The target is orotate phosphoribosyltransferase, from the Terrabacteria group.

Target sequence: MEGRSIKIHSSLNHKINLKVIPGHFATNSSHINLYIDLTTTKTRLNEAAEAARVMATQYVSNALIDTIVCLDNCEVIGAFLAQELTNAGICSMNTHQTMYIISPEFNTNGQMIFRDCNQGAVFNKRILLLVASATTGNTIKRSLECIRYYGGIVNGISAIFSAVDQVEGIKVNAIFKEADLPNYKSYSINECPLCRSGHRLEAIVNGYGYMRLN

Starting binder: MKAEEVIEEVERLMKPFNENQKEVTNLLISALKAQEEWSEKEVEKMIRFTFSEGAYKKLYKLFMKELRK

Computed backbone of the complex, before any changes:
């Protein structure tokens, strides 16, 4: 599986790359023909810092942000992003602002929750939602609903990869989009041509990585 | 274990649950359909991976308990 990996460079910053693996994979909402491995982008110091620098360009002069809400284990990127936004000099709307970086938890019903100690960082605060990847936007949609329930106002959505351009009228600012991938296909689980042609799933994928099925 | 039988049990166990929990089962059902038969250890591994995010850990314990009956 790893032997088939391809690196795709960002046209915005050649120091940022996306590792993709061709095959047949399932997410919780779709079947896909490319696994997008974001592990090193989230965990490797220089890659996370470069990703954050690119992401910051979308907000530094046009958005007030009190809190970055991190999904998909993006806290390292979130920390660098907060630093970029607060240290961007006189052109930054967030210079000298105290900015929080928090991550929600999920209860036994799968609902996103904020512990009491973090709720003050959400209530009446301007939120930047940070995710690793989005295919259908369903996780983003549920996250927006939860943030609004806790009284937060989402001013932006950033992703490393996204196959969607917006969720509920809010733009998804992604470093990599579907068009950046070679022949990326996402299918509904019920209408997957790879399943119909007898190509078996090679792995299932989620925010923690992948699990091979064979 | 026959995949079809495990899928039926998964769907039965998730029927009273909300949409967020049902999406988690889509991943498990997709995996189970990849092969006609699975060992118990393979099913446990799939369920553990599927329920590894967030607060889902209690659900995988319930699923394994019910499937082993």
């Amino acid at each position: 599986m790893e032997g088939r990996s391809i690196k795709i460079h960002s046209s915005l910053n050649h120091k940022i790359n996306l590792k993709v693996i061709p095959g047949h994979f399932a997410t919780n909402s779709s079947h896909i023909n490319l696994y997008i491995d974001l592990t090193t982008t989230k965990t490797r110091l220089n890659e996370a810092a470069e990703a954050a620098r690119v992401m910051a360009t979308q907000y530094v002069s046009n958005a007030l942000i009190d809190t970055i809400v991190c999904l998909d284990n993006c806290e390292v990127i979130g920390a660098f992003l907060a630093q970029e936004l607060t240290n961007a000099g006189i052109c930054s709307m967030n210079t000298h602002q105290t900015m929080y970086i928090i991550s929600p938890e999920f209860n036994t019903n799968g609902q996103m929750i904020f512990r009491d100690c973090n709720q003050g960082a959400v209530f009446n605060k301007r939120i930047l939602l940070l995710v690793a990847s989005a295919t259908t936007g369903n996780t983003i949609k549920r996250s927006l609903e939860c943030i609004r329930y806790y009284g937060g106002i989402v001013n932006g959505i950033s992703a490393i990869f996204s196959a969607v351009d917006q969720v509920e009228g809010i733009k998804v600012n992604a470093i990599f989009k579907e068009a950046d991938l070679p022949n990326y296909k996402s299918y509904s689980i019920n209408e997957c041509p790879l399943c119909r042609s007898g190509h078996r799933l090679e792995a299932i994928v989620n925010g923690y990585g992948y699990m091979r099925l064979n | 274990m026959k995949a079809e039988e495990v899928i039926e049990e998964v769907e039965r166990l998730m029927k009273p649950f909300n949409e967020n929990q049902k999406e988690v089962t889509n991943l498990l059902i997709s995996a189970l359909k990849a092969q006609e038969e699975w060992s118990e250890k393979e099913v446990e591994k799939m369920i553990r991976f599927t329920f590894s995010e967030g607060a889902y850990k209690k659900l995988y314990k319930l699923f394994m308990k019910e499937l082993r009956k």

Everything said here about structure or binding is a computed prediction, read from modelled interfaces and never measured at the bench.

## L27Q with E53T

Tell me whether replacing L27 with glutamine and E53 with threonine affects how the binder binds the target. It doesn't appear to: predicted binding stays about level, and the starting design remains the incumbent.

L27 sits on the binder's helix 2, against the target's A26, T27, N28 and I204. Q27 still packs on the last three and gains a hydrogen bond to the backbone of A26. E53, in a loop, packs on the target's N206 and Y208 and hydrogen-bonds to the backbone of G207; T53 makes no lasting contact. Perhaps glutamine, close to leucine in size and able to hydrogen-bond, makes up for what position 53 gives away.

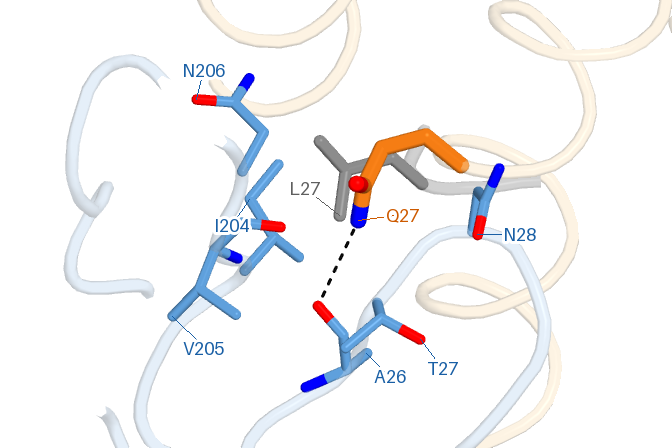
Close-up of L27Q, with the old side chain in gray, the new one in orange and target residues A26, T27, N28, I204, V205 and N206 in blue. Only one of the repeated predictions is pictured each time, with dashes for its possible hydrogen bonds; a bond that most other predictions lack is treated as absent in the text.

## F49L with L59F

Is binding to the target enhanced in the F49L, L59F mutant? No, the prediction is that it is diminished, so the incumbent stands.

On helix 3, F49 is the binder's broadest contact: it packs on the target's I204, V205, N206, G209, Y210 and M211, and its backbone hydrogen-bonds to N206. L59, on helix 4, only grazes T108. The model finds no placement of this mutant that it trusts, so there are no new contacts to read. One plausible reason is that leucine, smaller and without an aromatic ring, fills F49's place less well, but the two replacements are not separated.

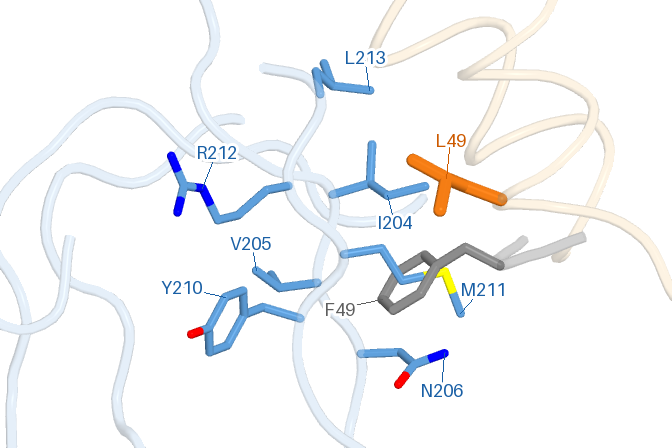
Close-up of F49L beside target residues I204, V205, N206, Y210, M211, R212 and L213.

## N26T with A34E

Estimate whether N26T and A34E together improve, impair or maintain binding. They likely impair it, and by a large margin; neither is kept.

Both positions are on helix 2. N26 packs on the target's I189, while A34 offers a backbone hydrogen bond to R200. The mutant's pose is too uncertain to show what replaces them. Glutamate is much bulkier than alanine, and it may crowd a place where the helix runs close to the target. That is an inference, and N26T could share the blame.

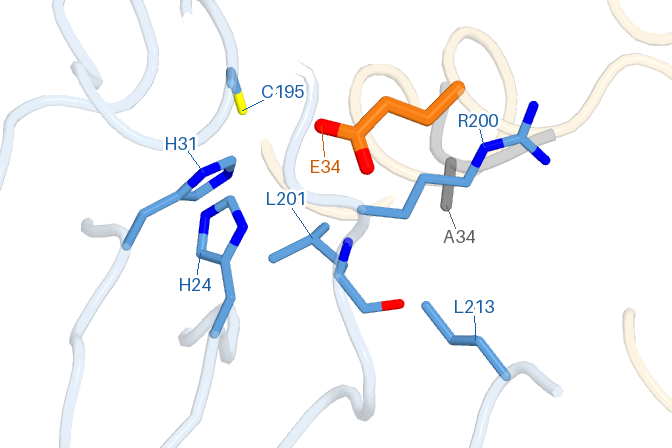
Close-up of A34E, the mutant laid onto the earlier design's pose, near target residues H24, H31, C195, R200, L201 and L213.

## L27W

Should we expect a boost when L27 becomes tryptophan? No, expect a decline, and a steep one. The incumbent keeps its leucine.

This replacement comes alone, so the predicted loss belongs to it. L27 lies against the target's A26, T27, N28 and I204, and with tryptophan there the model no longer settles on a dependable pose. Size is the likely trouble: glutamine, nearer to leucine in bulk, was tolerated here alongside E53T, whereas tryptophan is far larger.

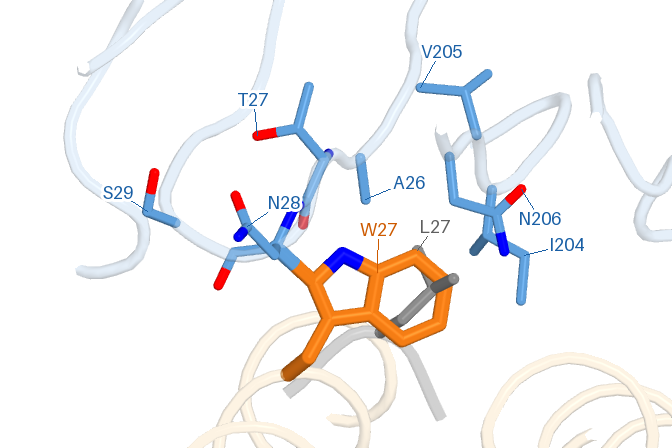
Close-up of L27W near target residues A26, T27, N28, S29, I204, V205 and N206.

## E8K, E9L and N26Q

Is binding worse or better with E8K, E9L and N26Q? Better, by a large predicted margin. All three replacements are carried forward into a new incumbent.

Now, can the contacts tell us why? Only in part. Positions 8 and 9, on helix 1, have no steady contact with the target before or after. On helix 2, N26 packs on the target's I189, while the longer Q26 packs on N28. Nearby, the binder's S30 takes up I189, hydrogen-bonds to the backbone of T27, and swaps its side-chain hydrogen bond to H31 for a backbone one. Yet E23 loses its salt bridge with R142, and L27 loses A26. With gains and losses mixed, the size of the improvement goes unexplained, and no single replacement earns the credit.

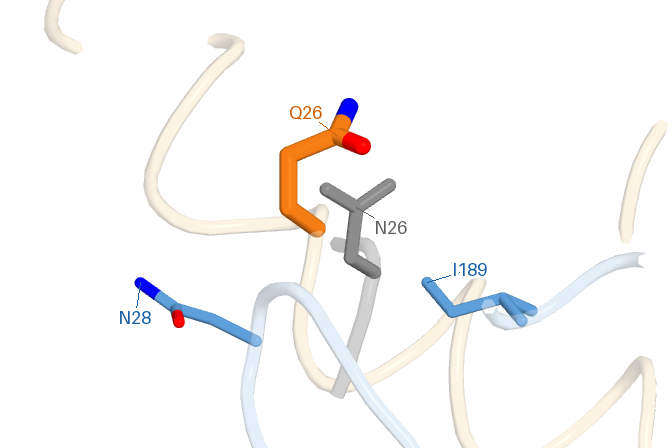
Close-up of N26Q beside target residues N28 and I189.

## Q35N with G54P

Is the Q35N, G54P mutant a weaker or stronger partner for the target? Stronger, it appears, and both replacements join the incumbent.

Both sit in loops. Q35 lightly brushes the target's R200 and L201; N35 brushes only R200. Neither G54 nor P54 holds a steady contact. The visible gains lie elsewhere: E23 recovers its salt bridge with R142, and K45 packs on M211. Opposite charges make the first an attractive explanation, but nothing shows how either replacement would bring it about.

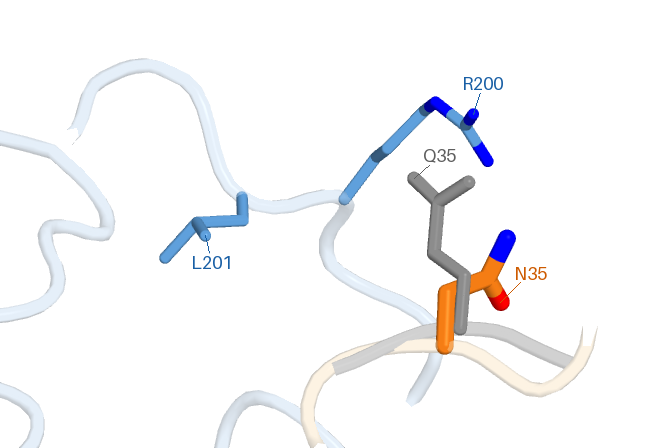
Close-up of Q35N near target residues R200 and L201.

## P16S

Tell me whether P16S affects how the binder binds the target. It seems to: predicted binding improves, and S16 is carried forward.

Here is a single replacement, so the gain is its own. But what does it touch? Nothing on the target, either as proline or as serine. It lies on helix 1, away from the interface, and the contacts offer no explanation. An effect through the binder's own fold is possible, though the model's contacts do not show one.

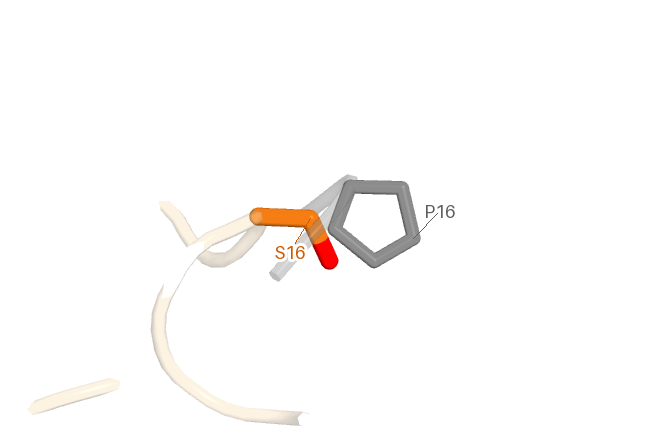
Close-up of P16S, where no target residue is close enough to be drawn.

## N35E, K45Y and F49L

Is binding enhanced by N35E, K45Y and F49L together? No, it is predicted to be greatly diminished, and the incumbent is unchanged.

In the incumbent, N35 grazes the target's R200. K45, on helix 3, packs on M211 and hydrogen-bonds to the backbone of R212, and F49 covers I204, V205, N206, G209, Y210 and M211. The mutant has no reliable pose. F49L has now appeared in two weaker mutants, which fits the idea that a smaller, non-aromatic side chain serves poorly there. It had company both times, so the case remains circumstantial.

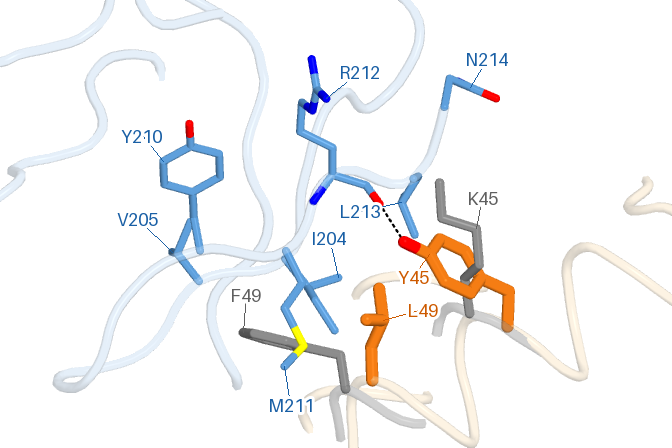
Close-up of F49L and K45Y near target residues I204, V205, Y210, M211, R212, L213 and N214.

## S30A with A55G

Estimate whether S30A and A55G improve, impair or maintain binding. They likely maintain it; the incumbent stays as it is.

S30, on helix 2, hydrogen-bonds to the backbone of the target's T27, offers a backbone hydrogen bond to H31 and packs on I189. A30 merely skims A26 and L201. In the loop, A55 packs on F106, whereas G55 forms a backbone-to-backbone hydrogen bond with G110. A loss at one position may be offset by a gain at the other, but this pair cannot prove it.

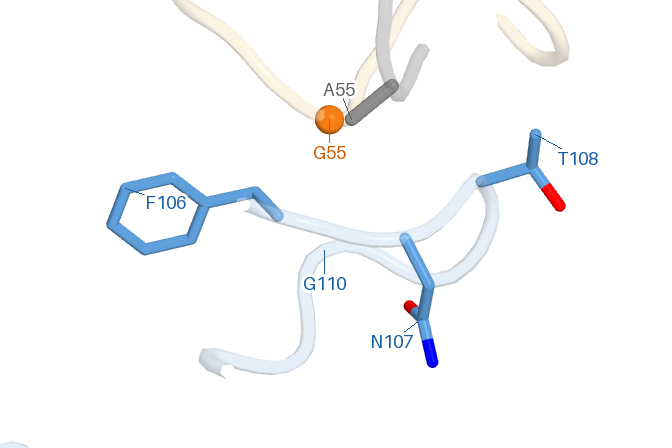
Close-up of A55G near target residues F106, N107, T108 and G110.

## E23Q with Q26N

Should we expect E23Q and Q26N to boost binding? No, expect no change, and neither is adopted.

On helix 2, E23 makes a salt bridge with the target's R142 and a backbone hydrogen bond to N28. Q23 keeps the backbone bond, and though it has no charge, it still hydrogen-bonds to R142 and packs on it. Position 26 packs on N28 either way. Since polar contact with R142 survives, the lost charge may matter little here.

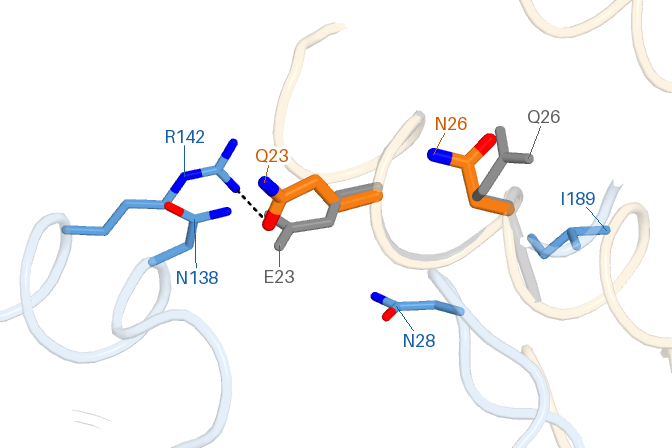
Close-up of E23Q and Q26N beside target residues N28, N138, R142 and I189.

## S30D

Is binding worse or better with S30D? Worse, by the model's estimate, so S30 stays.

This replacement acts alone. D30 keeps a hydrogen bond to the target's H31 but gives up the one to the backbone of T27 and the packing on I189. Small gains nearby, such as L27 packing on A26, do not rescue it. A negative charge probably suits the greasy neighbourhood of I189 less well than a small, neutral serine.

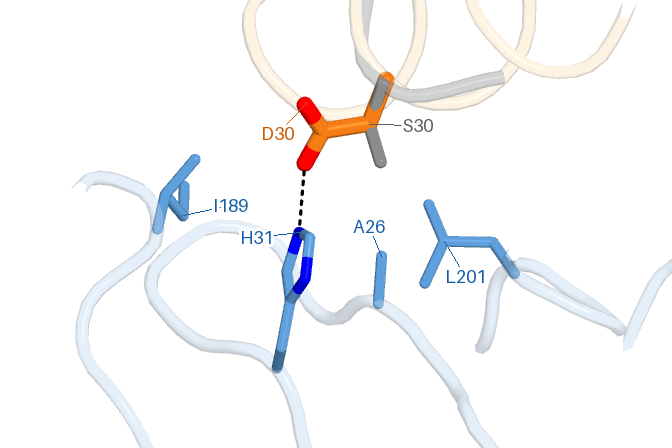
Close-up of S30D, the old binder laid onto the new pose, near target residues A26, H31, I189 and L201.

## N18Q with F49S

Is the N18Q, F49S mutant a weaker or stronger partner? Far weaker, it appears; the incumbent holds.

N18, in a loop, hydrogen-bonds to the backbone of the target's N109, and F49 spans the patch from I204 to M211. No trustworthy pose emerges for the mutant. Serine is small and polar, so it probably cannot cover the nonpolar surface that phenylalanine does. N18Q may contribute as well.

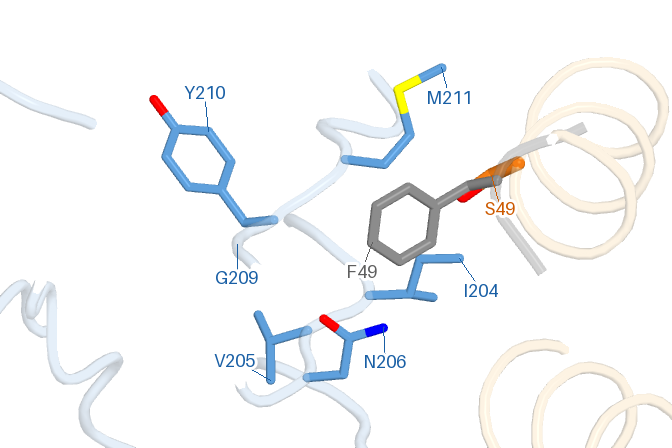
Close-up of F49S near target residues I204, V205, N206, G209, Y210 and M211.

## A31W with E53R

Tell me whether A31W and E53R affect binding. They seem to: predicted binding weakens severely, and both are dropped.

A31, on helix 2, just grazes the target's A26, L201 and I204, while E53 packs on Y208. The mutant cannot be placed with confidence. Tryptophan is vastly larger than alanine and may not fit so close to the target. E53R also reverses a charge, and the two effects are not separated.

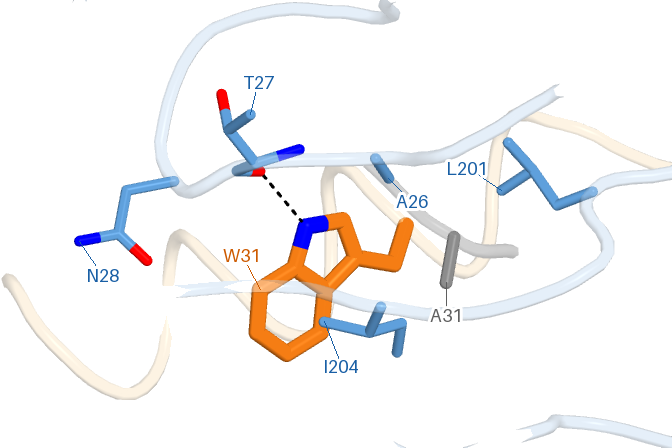
Close-up of A31W near target residues A26, T27, N28, L201 and I204.

## N18A, Q21M and E53L

Is binding enhanced by N18A, Q21M and E53L? No, the prediction is a steep drop, and the incumbent remains.

N18 hydrogen-bonds to the backbone of the target's N109, Q21 on helix 2 lightly touches T108 and N109, and E53 packs on Y208. Again the pose is unreliable. All three replacements trade a polar side chain for a nonpolar one, perhaps a poor match for polar neighbours such as N109. Which of them costs most is unknown.

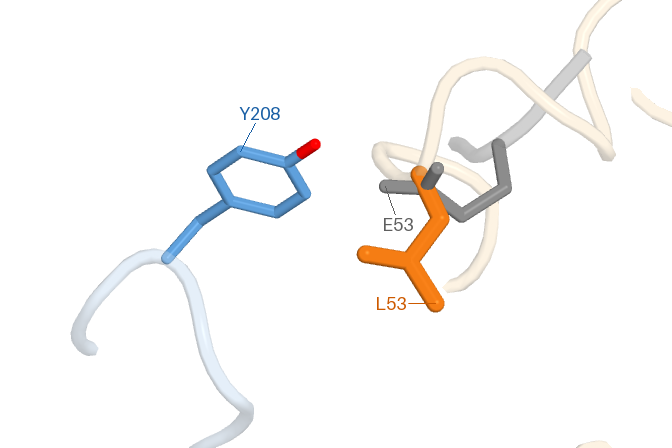
Close-up of E53L beside target residue Y208.

## M46Q with Y56S

Estimate whether M46Q and Y56S improve, impair or maintain binding. They likely impair it, and the incumbent keeps M46 and Y56.

M46, on helix 3, packs on the target's I204 and L213; Q46 only skims them, along with M211 and R212. Y56, in a loop, packs on G110, and S56 makes no steady contact. More polar or smaller side chains probably cover this surface less well, though the pair shares the loss.

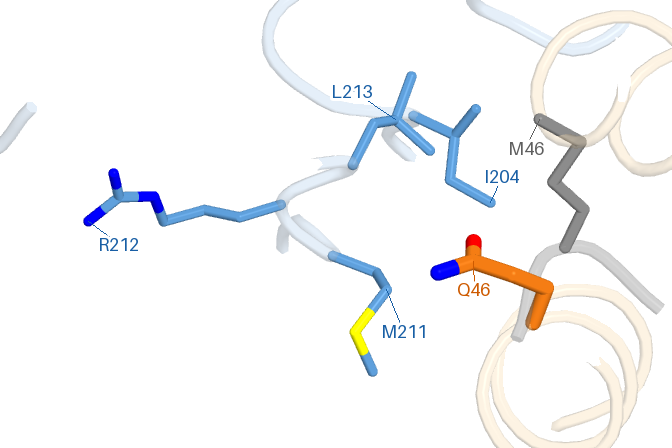
Close-up of M46Q near target residues I204, M211, R212 and L213.

## N18H with A55G

Should we expect N18H and A55G to boost binding? Yes, a boost is likely, and both are carried forward.

N18's hydrogen bond to the backbone of N109 gives way to H18 packing on N109, while N20 now hydrogen-bonds to that backbone. G55 exchanges A55's packing on F106 for a backbone-to-backbone hydrogen bond with G110. Histidine is polar but also aromatic, which may suit packing on N109. A55G held level beside S30A, so its own share stays open.

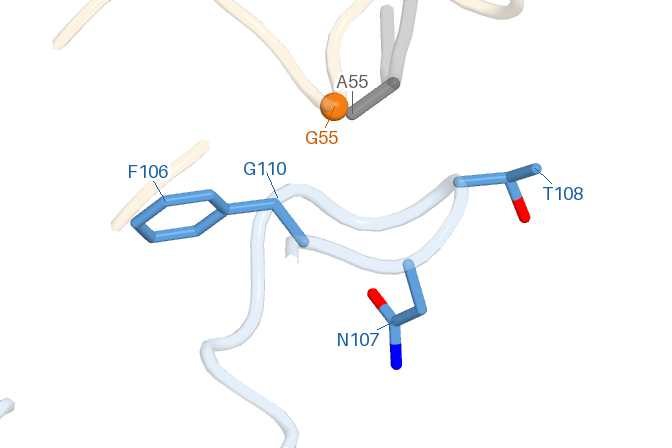
Close-up of A55G near target residues F106, N107, T108 and G110.

This mutant is the overall best, predicted to bind far better than the starting design. It carries E8K, E9L, P16S, N18H, N26Q, Q35N, G54P and A55G.

Final binder: MKAEEVIKLVERLMKSFHENQKEVTQLLISALKANEEWSEKEVEKMIRFTFSEPGYKKLYKLFMKELRK

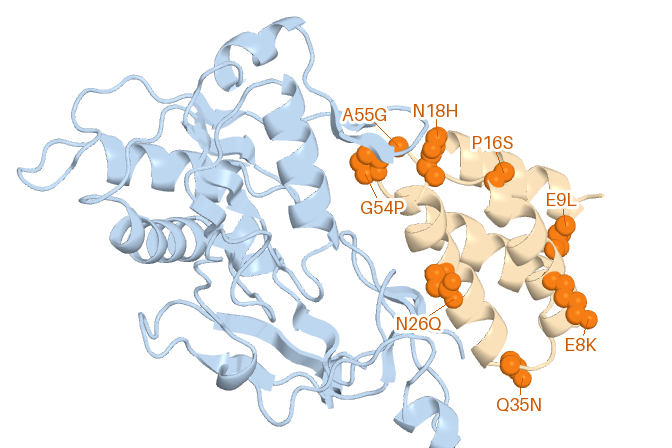
The whole final complex, with the target in pale blue, the binder in pale orange and the side chains that differ from the start as orange spheres.

## What this target wants from a binder

What should you take away? The predictions favor a large aromatic side chain at 49, set against the target's I204 to M211 stretch. Leucine and serine there appear only in weaker mutants, though always with other replacements. Position 27 favors a medium-sized side chain: tryptophan alone fails badly, while glutamine holds level beside E53T.

Keep 30 small and uncharged, since aspartate alone weakens predicted binding. Alanine at 31 and 34 looks sensible too, but the evidence against bulk there comes from paired replacements. M46 and Y56 seem worth keeping for their packing, with the same caution.

Near the target's N109 and G110, histidine at 18 and glycine at 55 are favored as a pair. At 23, a polar side chain that reaches R142 appears sufficient, because glutamine does about as well as glutamate in its one test, beside Q26N. At 53, arginine and leucine appear only in failing groups, while threonine is tolerated beside L27Q.

And do not ignore residues that never touch the target. P16S improves the prediction by itself, with no contact to explain it.